A surface that mixes charged side chains, small hydrophobic patches and exposed backbone asks a binder to do two things at once. It has to cover nonpolar atoms while finding partners for the polar groups it takes away from water. That was the problem facing a nanobody against ComE operon protein 1 from Gammaproteobacteria.

Target sequence: MNVRIFFYTLLFVFSIAGSPAMADSPQTGDEIQVTVNVNTASAEELATLLSGVGLSKANAIVMYRDKNGPFESQDELSKVKGIGTATIAKNAQRLRVK

Starting nanobody: QVQLVESGGGLVQPGGSLRLSCVASGFTYDPDYGYIMGWFRQAPGKEREGLSLIIMGFSALTSYSDSVKGRFTISRDNAKNTVYLQMNSLKPEDTAVYYCVALLPEGPRLREYWGQGTQVTVSS

Predicted starting complex, target first:
Amino acid sequence: MNVRIFFYTLLFVFSIAGSPAMADSPQTGDEIQVTVNVNTASAEELATLLSGVGLSKANAIVMYRDKNGPFESQDELSKVKGIGTATIAKNAQRLRVK
Amino acid sequence: QVQLVESGGGLVQPGGSLRLSCVASGFTYDPDYGYIMGWFRQAPGKEREGLSLIIMGFSALTSYSDSVKGRFTISRDNAKNTVYLQMNSLKPEDTAVYYCVALLPEGPRLREYWGQGTQVTVSS
């Protein structure tokens, strides 16, 4: 049994808002990634799954999208206070806008 | 250095109960951040099986495998960085080494940390 596949499967179920399906065909190896949709995830989900993003920054993300509409790209996250290009790059494989 | 220490294993009769504990240490706790803890087991001659996950920190979101749903309950104490597994209605097929796991979002992927395991034996 692959520990990463189990956690990724359960994490996909956990990060469901706006996601079309559960991870039902995990690929072998490192291709299974935890993803989080910045336009639909709760502040708690963002603060759990993103490196360098705590609840304070996650709330700022949610407030930004509530006021300005959904993010159209990962790079737009840099407009949120406390989130710079290094944080975006660190999480690039994890972040989704759609 | 992150360390996980399990306790509460042992011998129990069928139909009995046990409560496992796992304490995570060796990282700076910050209540502004969440992380994931959970339980796996490995029975003799079998592959390791995932049982349950819980979010540490915020809302206690949980997930269970079908094999233990309704019999096992995961819970936590955030202040102690501790996760528990309450195991009820134990069966001989629950005999295994039980492992605690923590997942932290370190870098581009989640970093896995494992405990040494605790033996649970369900036998007459």

Residues are numbered sequentially along each chain, rather than by an antibody scheme. The structures and binding effects here, however plausible, were computed and not measured. Each candidate was built on and compared with the incumbent, the best design up to that point.

The first candidate combined p.Leu104Arg and p.Pro108Trp in CDR3, the nanobody's third binding loop, and gave a predicted gain. Position 104 had no consistent target contact before or after. Pro108 had only grazed target Gln33, Lys90 and Arg94, whereas Trp108 lay against target Ala89 and Lys90. A broad ring plausibly suited the alanine methyl and the lysine's hydrocarbon stem, but the pose also shifted, and neither change was tested alone. Both were carried forward.

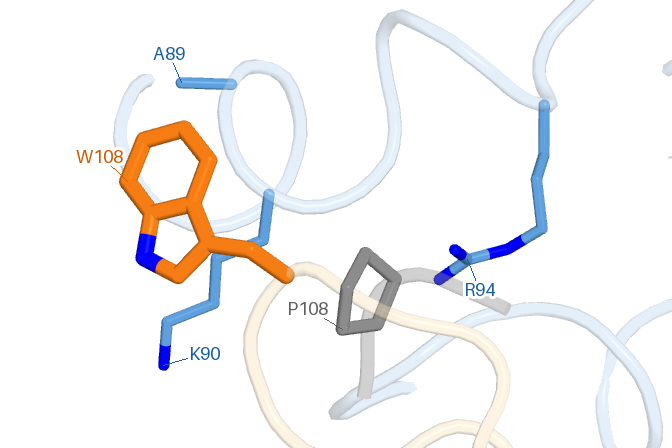
The p.Pro108Trp change, with the old side chain in gray, the new one in orange, and target Ala89, Lys90 and Arg94 in blue. Dashes in these pictures mark polar contacts in a single prediction; the description keeps to bonds found in a majority of the models.

Further along CDR3, p.Glu112Tyr produced a predicted loss. Both side chains rested against target Glu31 and Ile32, but only glutamate hydrogen-bonded to the backbone of that isoleucine. Aromatic bulk apparently could not replace the bond.

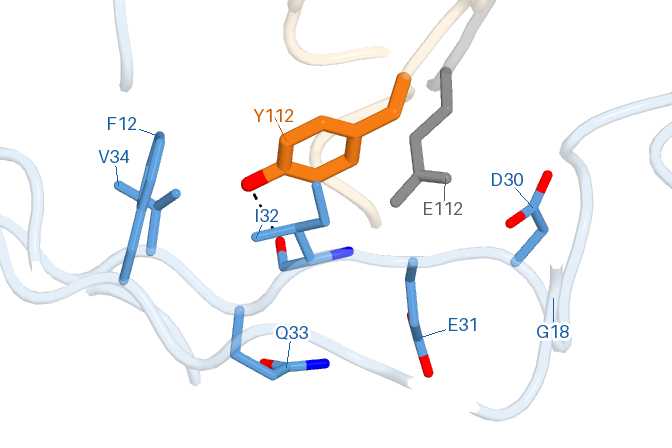
The p.Glu112Tyr change near target Asp30, Glu31 and Ile32.

In CDR2, p.Phe58Trp led to a predicted loss. Tryptophan touched the same target residues as phenylalanine: Glu44, Ala47 and Leu55. Although CDR3 picked up contacts, backbone hydrogen bonds from binder Gly34 to target Ala47 and from binder Ser59 to target Glu44 disappeared. The larger ring may have unsettled its neighbors.

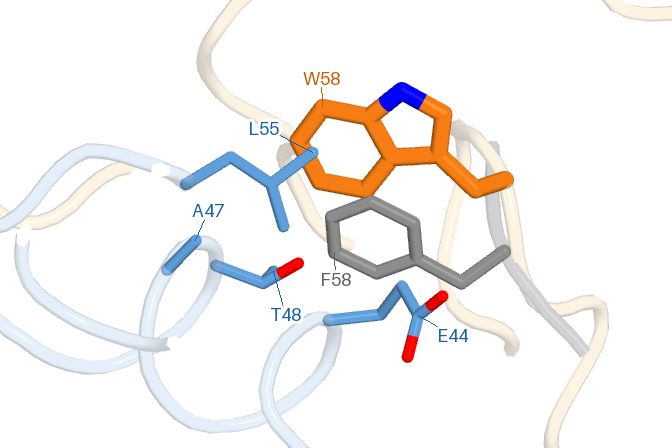
The p.Phe58Trp change with target Glu44, Ala47, Thr48 and Leu55.

Pairing p.Glu106Gln with p.Glu112Leu in CDR3 brought a predicted loss. Position 106 stayed at the fringe of the interface. In a shifted pose, Leu112 met target Phe14, Ala17 and Ile32 and formed a backbone hydrogen bond with target Asp30, but the bond to target Ile32 was gone. That echoed the tyrosine result, though either change could have contributed.

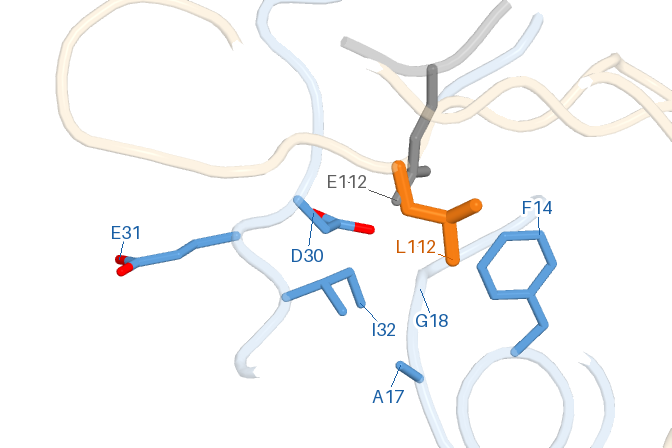
The p.Glu112Leu change with target Phe14, Ala17, Asp30 and Ile32.

For p.Ile54Val in CDR2 together with p.Gly107Ser in CDR3, the prediction was a loss. Valine gave up only a glancing contact with target Phe7, and serine preserved glycine's backbone hydrogen bond to target Ser51. The contacts did not explain the result.

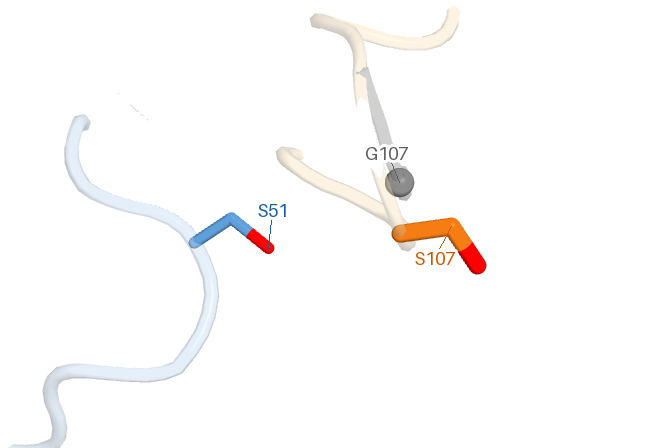
The p.Gly107Ser change beside target Ser51.

Reversing a CDR3 charge with p.Glu112Arg gave a predicted loss. Arginine stayed against target Glu31 and Ile32 and even formed a salt bridge with the former. Like tyrosine and leucine, however, it lacked the hydrogen bond to the target Ile32 backbone. A carboxylate can accept a bond from a backbone NH, which seemed to matter more here than pairing opposite charges.

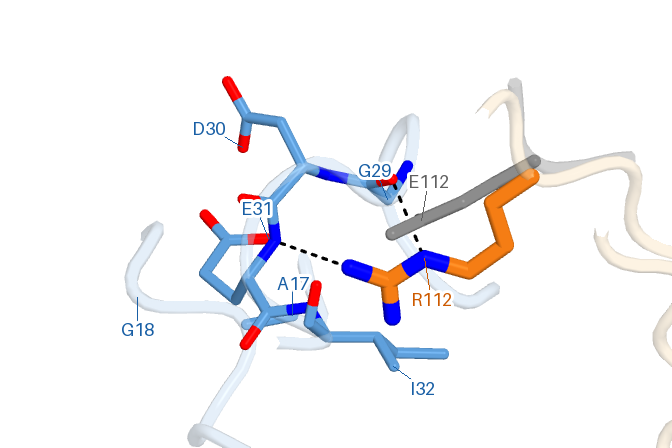
The p.Glu112Arg change near target Asp30, Glu31 and Ile32.

The next candidate carried p.Pro105Ala in CDR3 and came out as a predicted loss. Proline had spanned target Thr48, Leu49, Leu50 and Ser51; alanine reached only the serine, and the pose moved. The proline ring probably supplied both a close-fitting surface and a restraint on the loop.

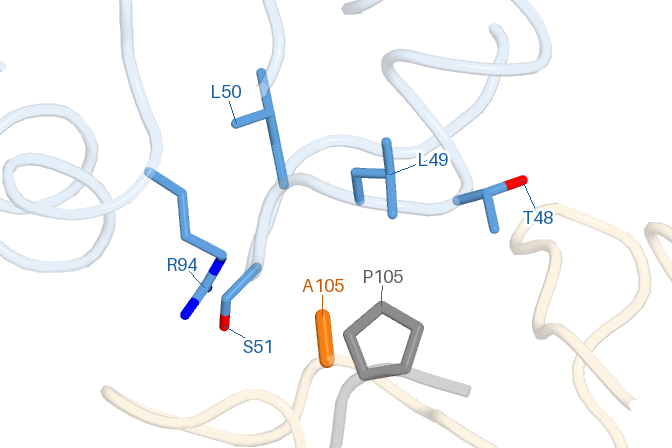
The p.Pro105Ala change with target Thr48, Leu49, Leu50 and Ser51.

Adding a hydroxyl in CDR2 through p.Phe58Tyr resulted in a predicted loss. Tyrosine stayed on target Glu44, adding a backbone hydrogen bond to it, but left target Ala47 and Leu55. Those two residues also lost their backbone bonds to binder Gly34 and Asp32, respectively. As with tryptophan, enlarging phenylalanine seemed to spoil the fit, and a polar tip may have been especially awkward on this nonpolar patch.

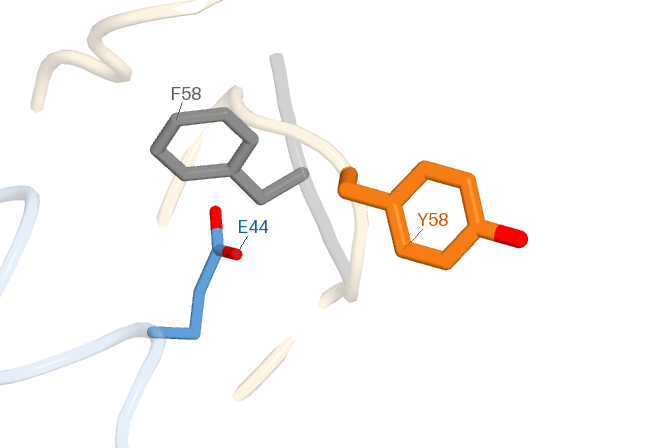
The p.Phe58Tyr change beside target Glu44, with the old binder laid onto the new pose.

Two CDR3 changes, p.Leu103Arg and p.Gly107Arg, together caused a large predicted loss. In the incumbent, Leu103 leaned on target Ile32 and the Gly107 backbone bonded to target Ser51. The candidate could not be placed reliably on the target, so its contacts were unknown. Burying a charge or crowding the loop were both possible causes.

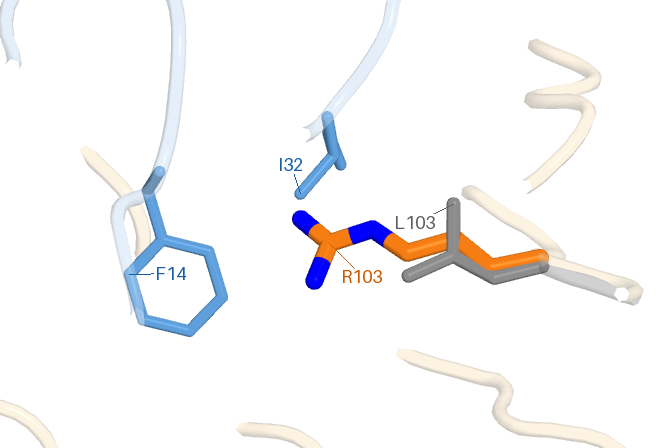
The p.Leu103Arg change with target Phe14 and Ile32.

Swapping CDR3 aromatics with p.Trp108Tyr yielded a predicted gain. Tyrosine covered target Ala89 and Lys90 just as tryptophan had, so the contacts offered no clear reason. A smaller ring with a hydroxyl may have sat more comfortably beside the charged lysine. This candidate became the incumbent.

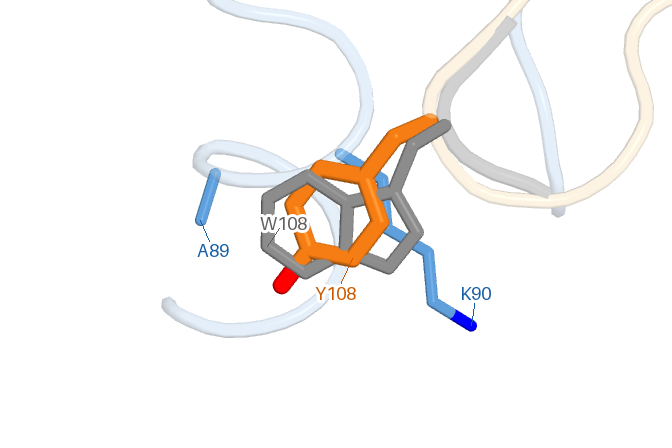
The p.Trp108Tyr change beside target Ala89 and Lys90.

In CDR1, p.Tyr33Phe left predicted binding about level. Phenylalanine kept tyrosine's contacts with target Val53 and Gly54 and added target Gly52 as the pose adjusted. The hydroxyl therefore looked dispensable, but the incumbent kept Tyr33.

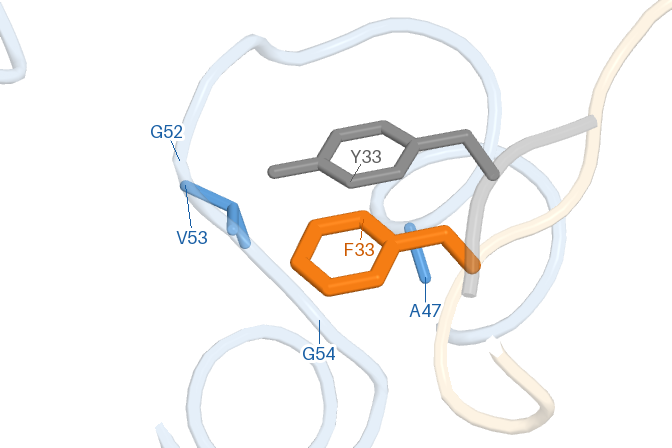
The p.Tyr33Phe change with target Gly52, Val53 and Gly54.

At the same position, p.Tyr33Trp registered a predicted loss. Tryptophan reached the same target residues as phenylalanine, but the pose moved and binder Gly34 lost its backbone bond to target Ala47. This glycine-rich target loop seemed to accommodate a single ring better than a fused pair.

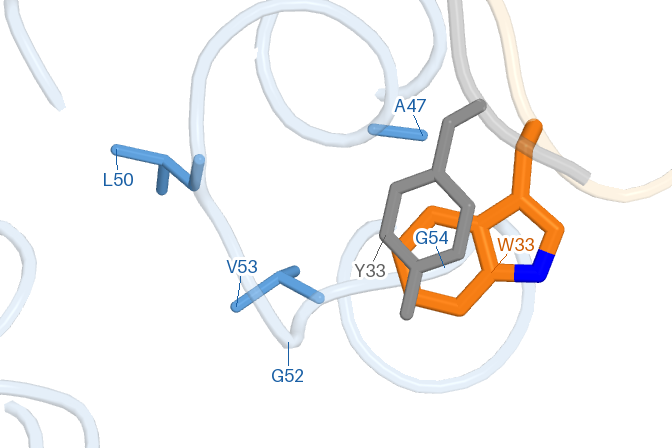
The p.Tyr33Trp change with target Ala47, Gly52, Val53 and Gly54.

Next door in CDR1, p.Gly34Ala incurred a large predicted loss. The backbone hydrogen bond to target Ala47 vanished, leaving alanine merely brushing target Ala47 and Thr48 in an altered pose. Binder Ser59 also lost its backbone bond to target Glu44. Glycine probably allowed a close approach, or a backbone shape, that even a methyl group prevented.

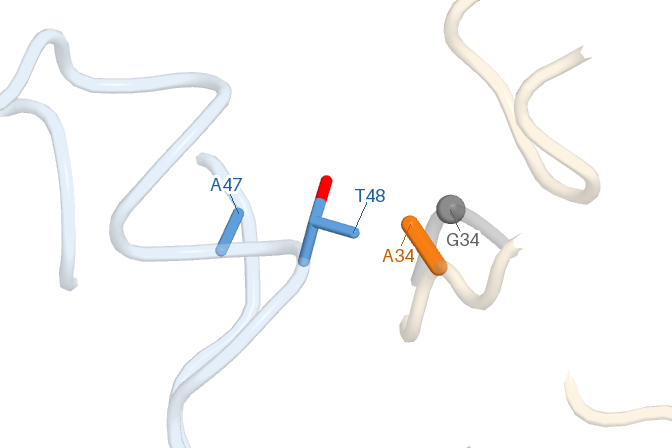
The p.Gly34Ala change beside target Ala47 and Thr48.

With p.Leu103Tyr in CDR3 came a predicted loss. Tyrosine still touched target Ile32, but the pose shifted, and that isoleucine lost both its contact with binder Phe40 and its hydrogen bond with binder Glu112. The ring may have crowded a site that leucine shared more easily.

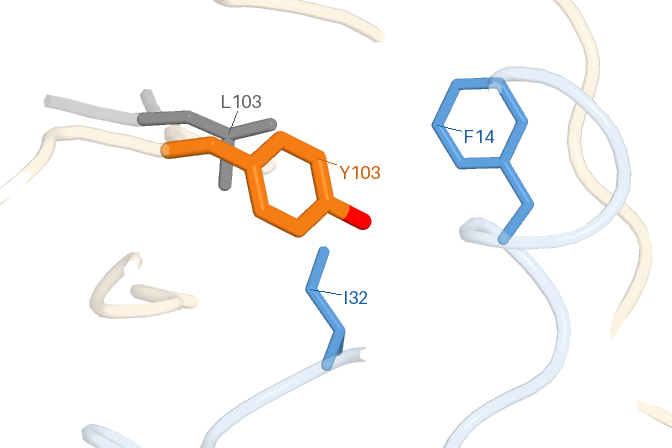
The p.Leu103Tyr change with target Phe14 and Ile32.

Combining p.Leu53Met and p.Ser59His in CDR2 produced a large predicted loss. Leu53 had rested on target Phe12, while Ser59 had hydrogen-bonded to target Glu44 through both backbone and side chain. No dependable pose emerged for the candidate. Histidine might have disrupted serine's compact bonding arrangement, but the two changes could not be separated.

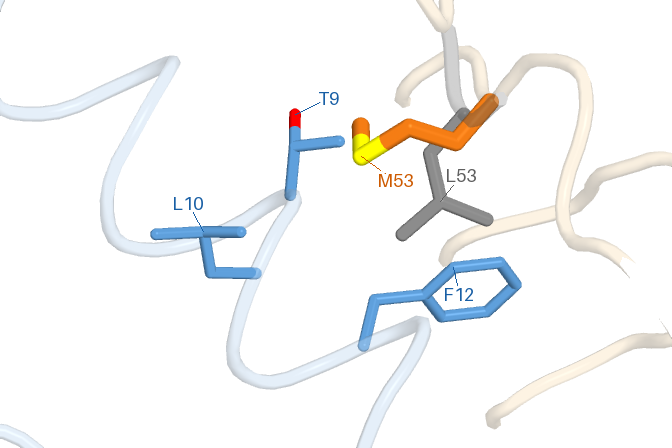
The p.Leu53Met change with target Thr9, Leu10 and Phe12.

Elsewhere in CDR2, p.Ile55Met delivered a predicted gain. Isoleucine had contacted target Glu45, whereas methionine lay against target Glu44 and Thr48, about one helical turn apart. Binder Leu110 also gained a contact with target Arg94. A flexible, unbranched side chain plausibly followed the helix surface better, and the change was kept.

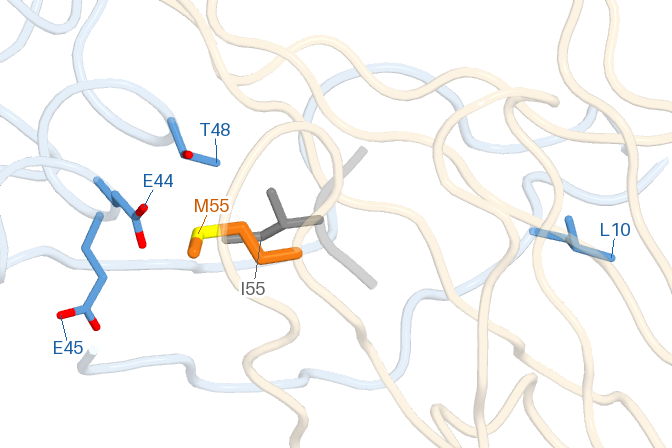
The p.Ile55Met change with target Glu44, Glu45 and Thr48.

That candidate was the best overall. It differed from the start by p.Ile55Met, p.Leu104Arg and p.Pro108Tyr, and showed a large predicted gain over it, with a confidently modelled interface.

Final nanobody: QVQLVESGGGLVQPGGSLRLSCVASGFTYDPDYGYIMGWFRQAPGKEREGLSLIMMGFSALTSYSDSVKGRFTISRDNAKNTVYLQMNSLKPEDTAVYYCVALRPEGYRLREYWGQGTQVTVSS

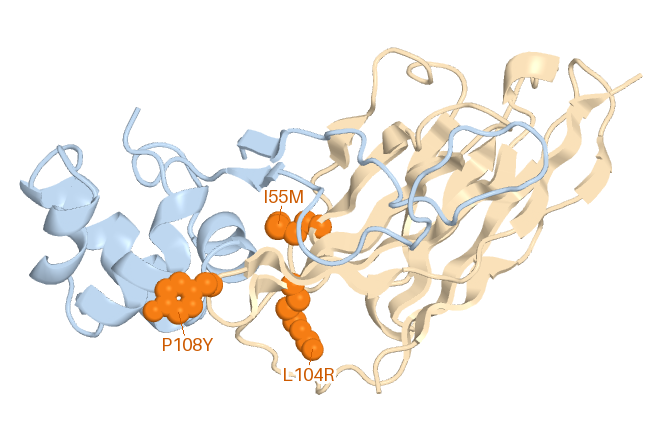
The final complex, with the target in pale blue, the binder in pale orange and side chains that differ from the start as orange spheres.

Taken together, the predictions favored a binder that hydrogen-bonded to the target's backbone and surrounded those bonds with closely sized side chains. Binder Gly34 at target Ala47 and binder Glu112 at target Ile32 were the clearest examples. Around target Glu44 to Leu55, the preferred binder residues were a flexible methionine at 55, a plain phenyl ring at 58, a single aromatic ring at 33 and proline at 105. Leucine at 103 suited target Ile32, and tyrosine at 108 suited target Ala89 and Lys90. Binder Ser59 and Gly107 also made hydrogen bonds, though they, like Arg104, were never tested alone.

The predictions argued against adding a side chain at binder position 34, enlarging the residues at 33, 58 or 103, and removing the ring at 105. They also disfavored trading the backbone-binding glutamate at 112 for bulk or for a salt bridge.